Designing an antibody Fv against a YqaI-like protein

The starting design is an antibody Fv that the prediction cannot place with confidence on its target, a YqaI-like protein from Bacillaceae. Structures and binding outcomes here all come from a computer model's assessment of the interface, and none is measured.

Target sequence: MEHPTVTKLQKEGLPESKIYGTDACGDEVFEGDYILEHEGEIILECNALDYLVDILGAERKTAGK

Starting design: VH: EVQLVESGAEVKKPGSSVKVSCKASGGSFDDNSTSWVRQAPGQGLEWMGGINSYSGNPNYAQKFQGRVTITADRSTSTVYMELSGLRSEDTAVYYCARRSGRGGYSSLRLWGRGTLVTVSS VL: QSVLTQPPSASGTPGQRVTISCSGSSSDFANAHFYWYQQLPGTAPKLLIYRDKKRASGVPDRFSGSKSGTSASLAISGLRSEDEADYYCATRIRSDRSNVFGGGTKLTVL

Here is the predicted structure of the unmutated complex.
Amino acid sequence: MEHPTVTKLQKEGLPESKIYGTDACGDEVFEGDYILEHEGEIILECNALDYLVDILGAERKTAGK
Amino acid sequence: EVQLVESGAEVKKPGSSVKVSCKASGGSFDDNSTSWVRQAPGQGLEWMGGINSYSGNPNYAQKFQGRVTITADRSTSTVYMELSGLRSEDTAVYYCARRSGRGGYSSLRLWGRGTLVTVSS
Amino acid sequence: QSVLTQPPSASGTPGQRVTISCSGSSSDFANAHFYWYQQLPGTAPKLLIYRDKKRASGVPDRFSGSKSGTSASLAISGLRSEDEADYYCATRIRSDRSNVFGGGTKLTVL
Repeated sequence: MEHPTVTKLQKEGLPESKIYGTDACGDEVFEGDYILEHEGEIILECNALDYLVDILGAERKTAGK
Repeated sequence: EVQLVESGAEVKKPGSSVKVSCKASGGSFDDNSTSWVRQAPGQGLEWMGGINSYSGNPNYAQKFQGRVTITADRSTSTVYMELSGLRSEDTAVYYCARRSGRGGYSSLRLWGRGTLVTVSS
Repeated sequence: QSVLTQPPSASGTPGQRVTISCSGSSSDFANAHFYWYQQLPGTAPKLLIYRDKKRASGVPDRFSGSKSGTSASLAISGLRSEDEADYYCATRIRSDRSNVFGGGTKLTVL
């Protein structure tokens, strides 16, 4: 993809939300989102706990109980 | 495309249990997170819990912890919700809802038509 | 207890813009993402807005969402009689993976 021209950006403003991809939990990832990378997967930061529990099989517990 | 088919309406006595099913048809989505959301007559939506059908890991709202059990059968693409110790205030429509894909439970794109459970003596 | 508060009702006339607020009760909502659902009478809820401001597939661009701090807002421009419905905001509490719905807003189109 070629760089956008200055004229296009000036006329339309900055792109508001461009789709970057899909994270390992199945959510749309937009440019500017904070992501993690693990074993070839992208994961939205907000999905980190879901990824650990649901995808990697981590067990959620209360410490000391 | 994919449709969520819930089991039929039920009339239950106080103190009993109900088990509602939610089957995906028209597609194969074993990698799904399913939520159960109920709505008492004239009231708002209330999330009860959910399950990742791939991992089998449920998560329950604190209010229902100890009374609700959510399970998944991947071979039939069916999720079940069982609510025990029924009371009249459990009279509600029970919806299953899914996000497309693995992980969390927050972006619910597909909804069943709802199952009316009436608790009366 | 984390609570999302919505006005119980809202109203507008065809063609007008109406907004529906959704206020989070604690700082736990400061980094939350908000979702909006429409429930037409006698039907299951339908996803309108995800990730604060993104429209779900098939949702007209006259529906828009925004977020400020621990609060969210749904705006409906060009109001139509078919928009008469109950509207719910929702969010996920990341620390325990639970979900919260607001109490709902009944929108009447006059």

Residues are numbered sequentially along each chain, rather than by an antibody scheme. Each variant is made from, and compared with, the best design so far, called the incumbent.

1. What does heavy-chain G104K do? It comes out behind the starting design in the prediction. Lysine adds a long, positive side chain to CDR-H3, but neither design has a dependable pose, so contacts cannot explain the result.

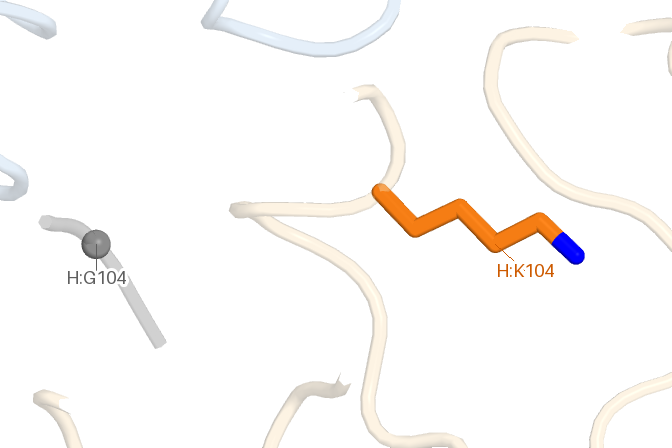
Heavy-chain G104K, with no target residue near enough to draw; close-ups show old side chains in gray, new ones in orange and target residues in blue. Only one of the repeated predictions is pictured each time, with dashes for its possible hydrogen bonds; the text goes by what most predictions agree on, which may be fewer bonds.

2. How does heavy-chain Y105R fare with light-chain R51W/R94K? The variant is a poorer predicted binder. Aromatic and positive side chains trade places in CDR-H3 and CDR-L2, while CDR-L3 keeps its charge. Placement remains uncertain, leaving the cause unknown.

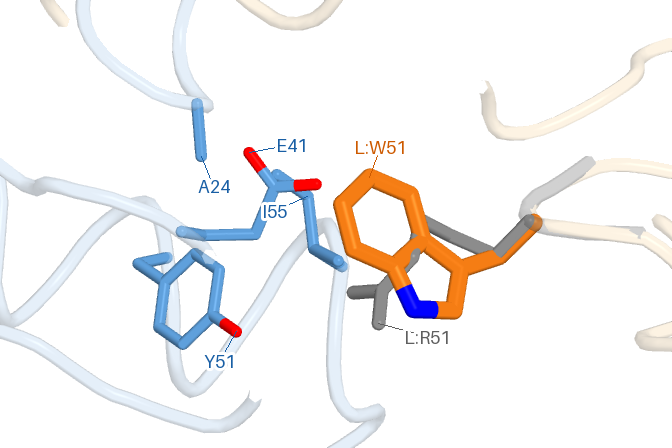
Light-chain R51W, with the old binder laid onto the new pose, near target Ala24, Glu41, Tyr51 and Ile55.

3. What follows from heavy-chain N57F/R102D? The pair falls behind in the prediction. CDR-H2 gains an aromatic ring and a CDR-H3 charge turns negative. That charge might suit this acidic target badly, but there is no reliable pose to check.

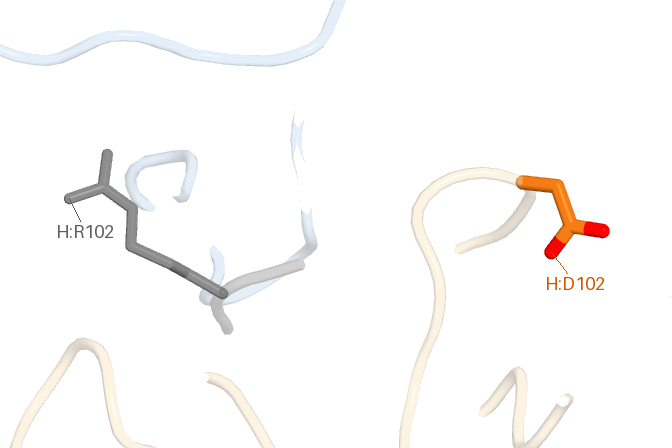
Heavy-chain R102D, with the old binder laid onto the new pose and no target residue within drawing range.

4. What happens with heavy-chain S55P and light-chain R94I? This variant comes out ahead in the prediction and becomes the incumbent. The Fv now has a credible pose, with CDR-H2 Pro55 grazing target Asp54 and CDR-L3 Ile94 brushing target Cys46 and Leu49. Proline may stiffen its loop, and isoleucine suits nonpolar neighbors, but their contributions cannot be separated.

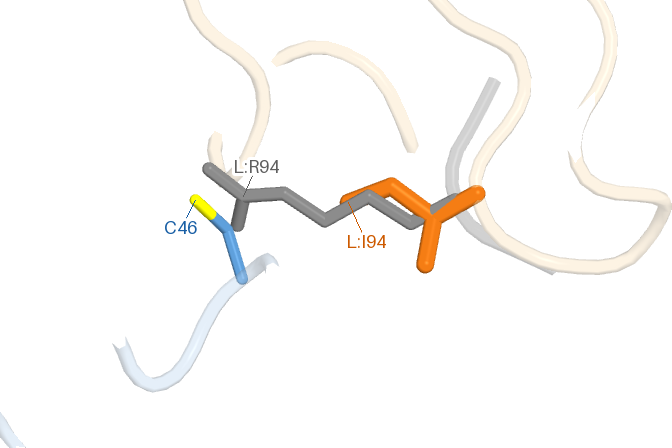
Light-chain R94I beside target Cys46.

5. Where does heavy-chain S100T/R102H with light-chain R97F stand? It is a far poorer predicted binder, with no settled pose. In the incumbent, CDR-H3 Ser100 skims target Cys25 and Gly26, and Arg102 rests against target Ile55. Light-chain Arg97 lies along target Leu49 and Val53 and forms salt bridges with Asp50 and Asp54. Phenylalanine cannot make those bridges, a plausible part of the loss.

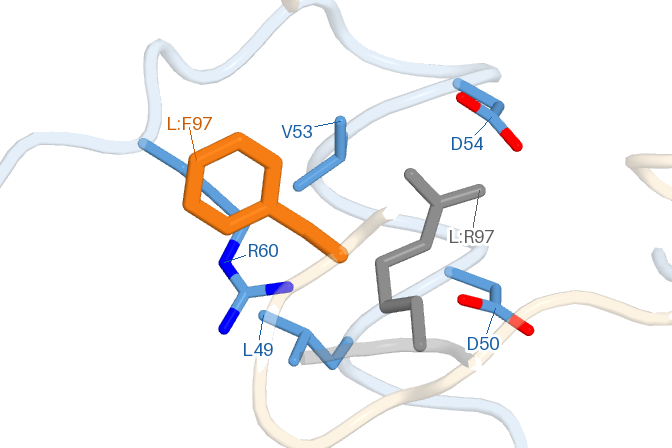
Light-chain R97F with target Leu49, Asp50, Val53, Asp54 and Arg60.

6. What comes of heavy-chain N52Y/R99N plus light-chain Y50A? The prediction puts it behind, and its placement is doubtful. In the incumbent, heavy-chain Asn52 hydrogen-bonds to target Asp54, while Arg99 bonds to the target's Cys25 backbone and pairs with Asp27. Light-chain framework Tyr50 hydrogen-bonds to target Glu28. Any of these disturbed polar contacts could matter.

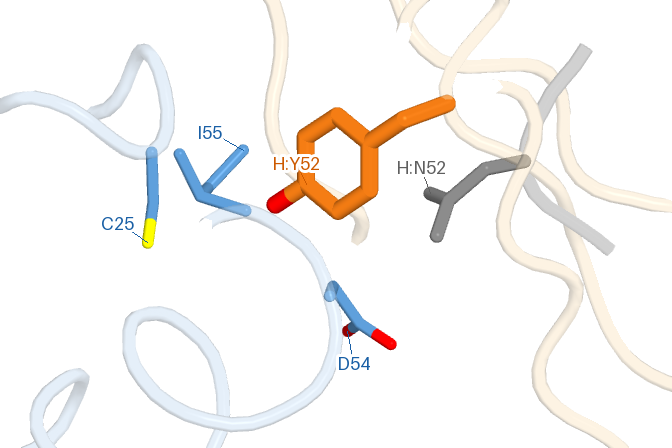
Heavy-chain N52Y near target Cys25, Asp54 and Ile55.

7. What about light-chain R97P alone? It is a poorer predicted binder and loses the defined pose. Proline offers neither arginine's charge for target Asp50 and Asp54 nor its reach along Leu49 and Val53. This suggests that Arg97 anchors CDR-L3, although proline may also distort the loop.

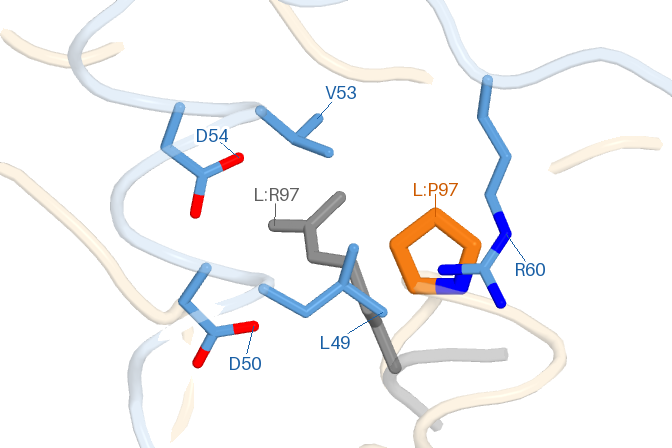
Light-chain R97P with target Leu49, Asp50, Val53, Asp54 and Arg60.

8. How does light-chain R51N/R55K/D96G compare? It lands far behind in the prediction, without a trustworthy pose. The incumbent's CDR-L2 Arg51 bonds to the target's Glu28 backbone, leans on Phe30 and forms a salt bridge with Asp33. Light-chain Arg55 has no consistent contact and Asp96 only grazes target Arg60, making short, neutral Asn51 the likeliest cause.

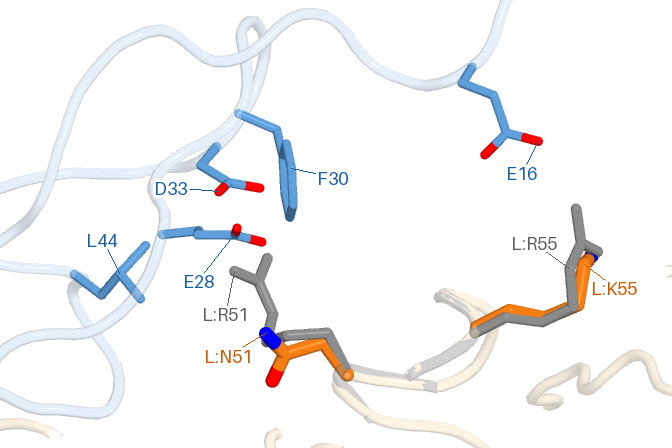
Light-chain R51N/R55K, laid onto the earlier pose, near target Glu16, Glu28, Phe30, Asp33 and Leu44.

9. What is the effect of heavy-chain N52E/Y105P with light-chain R97W? The result is a much poorer predicted binder that cannot be placed reliably. Heavy-chain Asn52 bonded to target Asp54, which glutamate could repel, whereas Tyr105 only brushed it. Tryptophan also removes the charge behind light-chain Arg97's salt bridges. The individual costs are unknown.

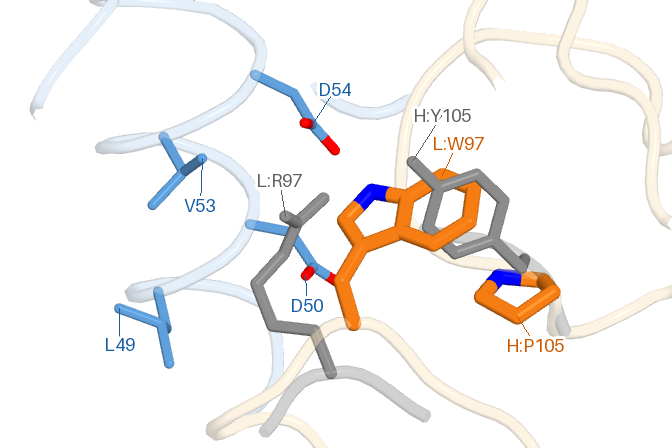
Light-chain R97W and heavy-chain Y105P, laid onto the earlier pose, with target Leu49, Asp50, Val53 and Asp54.

10. How does heavy-chain G101Y do alongside light-chain K54G/S95A? It comes out far behind in the prediction, its pose unresolved. Heavy-chain Gly101 sat lightly against target Cys25 and Gly26, where tyrosine may not fit. Light-chain Lys54 lay against target Phe30, a contact that glycine has no side chain to supply. Light-chain Ser95 bonded to target Arg60 through backbone, so alanine's effect is unclear.

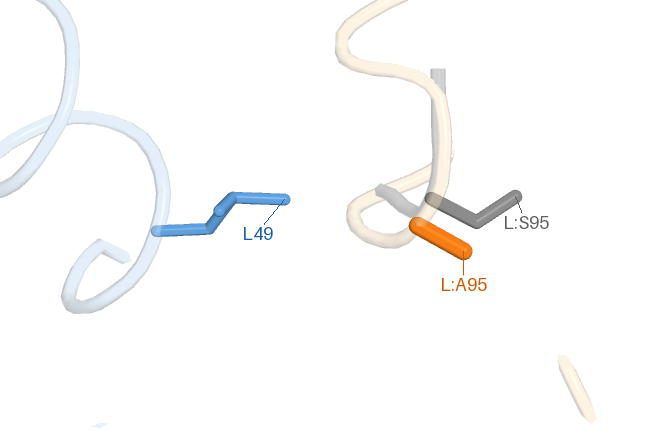
Light-chain S95A near target Leu49.

11. What does heavy-chain S100A change? It gives a better predicted binder and is carried forward. Like serine, alanine just grazes target Cys25 and Gly26. Elsewhere, heavy-chain Gly103 gains a backbone-to-backbone hydrogen bond with target Cys25, while Asn52 loses its hold on target Asp54. Removing the hydroxyl may let CDR-H3 settle differently.

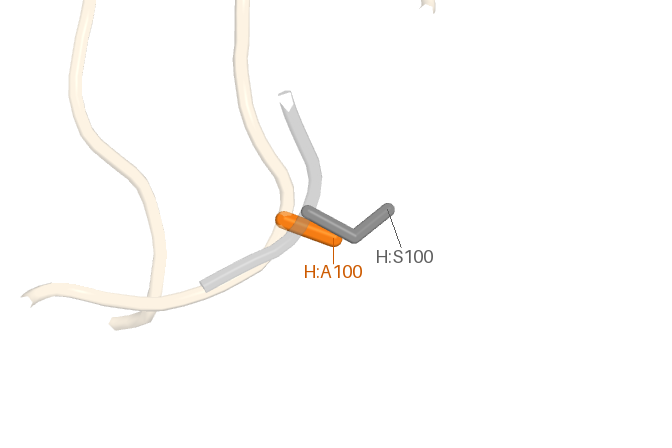
Heavy-chain S100A, with no target residue close enough to draw.

12. Where does light-chain H33P/R92K/D96T land? It moves ahead in the prediction and takes over as incumbent. CDR-L1 Pro33 nestles against target Cys46, which histidine only brushed, and light-chain Ile94 closes in too. Lys92 keeps arginine's hydrogen bonds to the target's Cys46 backbone and Asn47, and its salt bridge with Asp50. Thr96 still skims target Arg60. Tighter nonpolar packing may help, even though heavy-chain Gly103 loses its backbone bond.

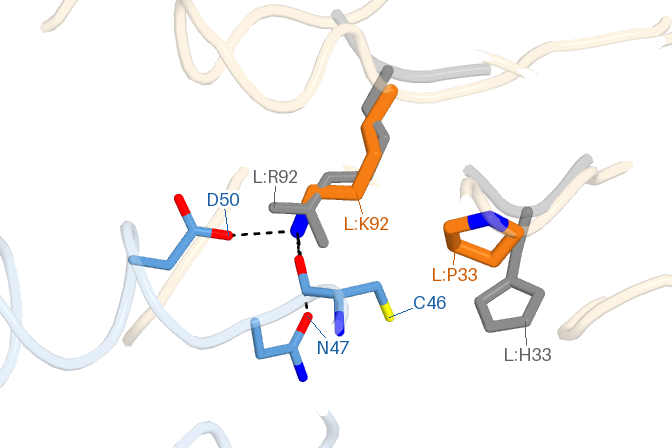
Light-chain R92K/H33P with target Cys46, Asn47 and Asp50.

13. What happens with light-chain K54Y? The variant is a better predicted binder and is kept. Lysine lay against target Phe30 alone; tyrosine meets both Phe30 and Ser17 and hydrogen-bonds to Asp33. Light-chain Tyr50 also replaces Arg51 against target Phe30. A ring with a hydroxyl seems well matched to this aromatic and acidic patch.

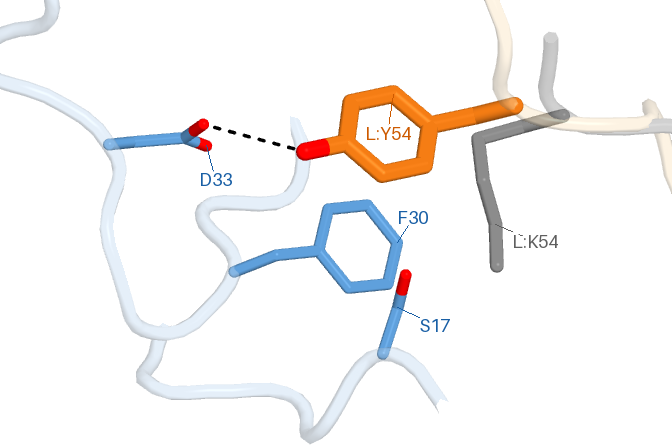
Light-chain K54Y with target Ser17, Phe30 and Asp33.

14. How does heavy-chain N32R/G101P fare? The prediction places it far behind, with no clear pose. CDR-H1 Asn32 had no lasting target contact, and Gly101 only skimmed target Cys25 and Gly26, so lost contacts explain little. Since tyrosine here also accompanied a large drop, CDR-H3 may need glycine's smallness or flexibility, though neither mutation was tested alone.

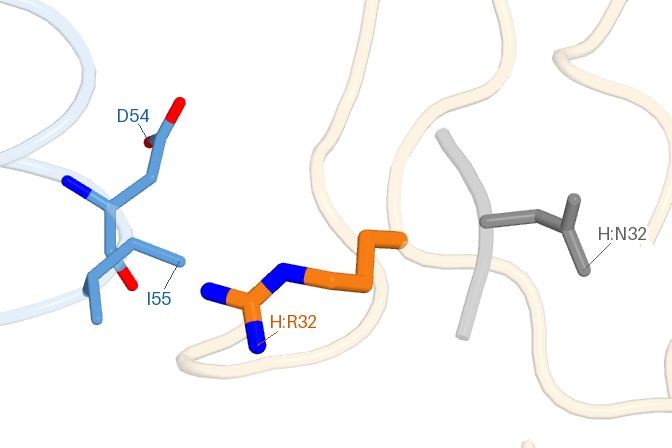
Heavy-chain N32R, laid onto the earlier pose, near target Asp54 and Ile55.

15. What does the reversion light-chain K92R do? It makes a poorer predicted binder. Arginine retains the salt bridge with target Asp50 but loses the hydrogen bonds to the Cys46 backbone and Asn47. It made those bonds in an earlier design, so lysine's advantage probably depends on the surroundings as they now stand.

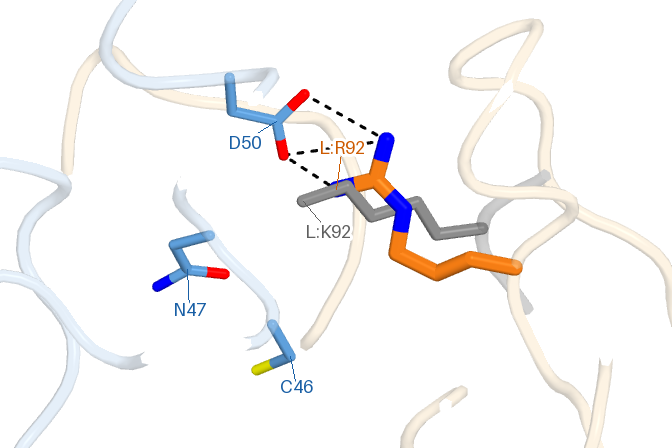
Light-chain K92R with target Cys46, Asn47 and Asp50.

16. What results from heavy-chain R99K/G103I with light-chain S95L? The variant comes out ahead in the prediction and becomes the incumbent. Lys99 preserves arginine's bonds to target Cys25 and Asp27. Where glycine made only glancing contacts, Ile103 fits against target Cys25, Asp54 and Ile55 and bonds backbone to backbone with Cys25, as heavy-chain Arg102 now does too.

Heavy-chain Asn57 gains a hydrogen bond to target Asp54, while Asn52 and Gly104 lose theirs and Arg102 leaves target Ile55. Light-chain Leu95 gives up serine's backbone bond to target Arg60, only brushing it and Leu49. Fuller CDR-H3 packing may explain the gain, but no mutation is isolated.

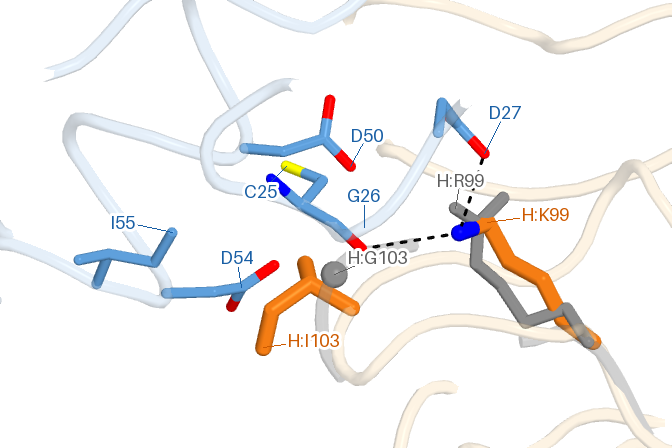
Heavy-chain G103I/R99K, with the old binder laid onto the new pose, among target Cys25, Gly26, Asp27, Asp50, Asp54 and Ile55.

17. What about heavy-chain A100I? It comes out about level in the prediction, and the incumbent stays. Both side chains just skim target Gly26 and Asp27, and heavy-chain Asn57 loses its bond to target Asp54. Extra nonpolar bulk appears tolerated here but adds nothing.

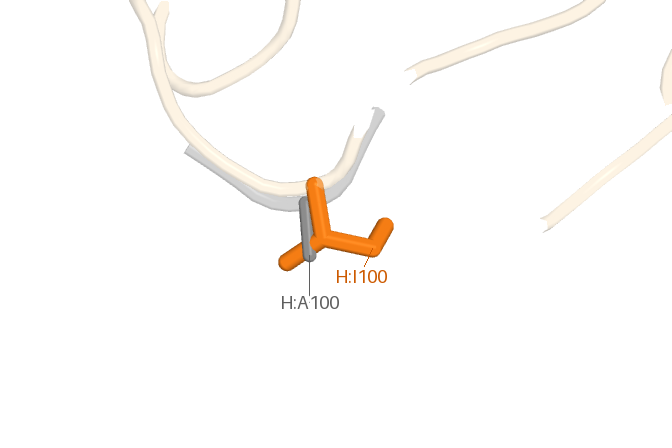
Heavy-chain A100I, with no target residue near enough to appear.

The best design is variant 16, a far better predicted binder than the start, with a confidently modelled interface. It carries heavy-chain S55P/R99K/S100A/G103I and light-chain H33P/K54Y/R92K/R94I/S95L/D96T.

Final design: VH: EVQLVESGAEVKKPGSSVKVSCKASGGSFDDNSTSWVRQAPGQGLEWMGGINSYPGNPNYAQKFQGRVTITADRSTSTVYMELSGLRSEDTAVYYCARKAGRIGYSSLRLWGRGTLVTVSS VL: QSVLTQPPSASGTPGQRVTISCSGSSSDFANAPFYWYQQLPGTAPKLLIYRDKYRASGVPDRFSGSKSGTSASLAISGLRSEDEADYYCATKIILTRSNVFGGGTKLTVL

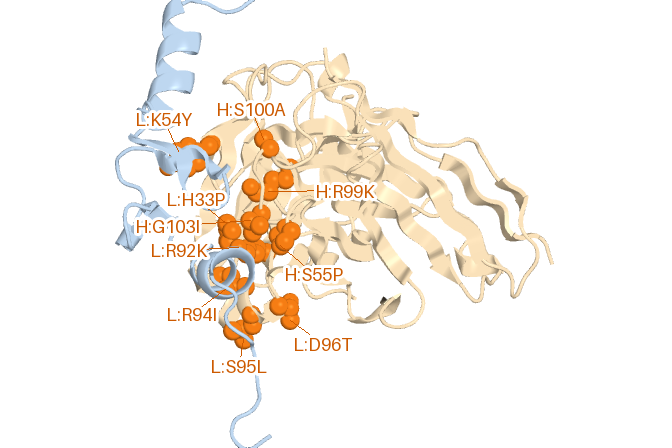
The final complex, with the target pale blue, the binder pale orange and side chains that differ from the start as orange spheres.

The predictions favor positive side chains facing the target's acids: heavy-chain Lys99 at Asp27, and light-chain Arg51 at Asp33, Lys92 at Asp50 and Arg97 at Asp54. They also favor light-chain Tyr50 and Tyr54 around target Phe30, hydrogen-bonding to Glu28 and Asp33 respectively.

Nonpolar packing completes the modelled interface, with light-chain Pro33 and Ile94 against target Cys46 and heavy-chain Ile103 against target Cys25 and Ile55. The backbone of heavy-chain Arg102 and Ile103 bonds to target Cys25, and heavy-chain Asn57 bonds to target Asp54. Alanine suffices at heavy-chain position 100.

In this setting, the predictions argue against replacing light-chain Arg97 or returning Lys92 to arginine. More tentatively, since the evidence comes from combined mutations, they discourage removing the charge of light-chain Arg51 or heavy-chain position 99, and putting a bulky or rigid residue in place of heavy-chain Gly101.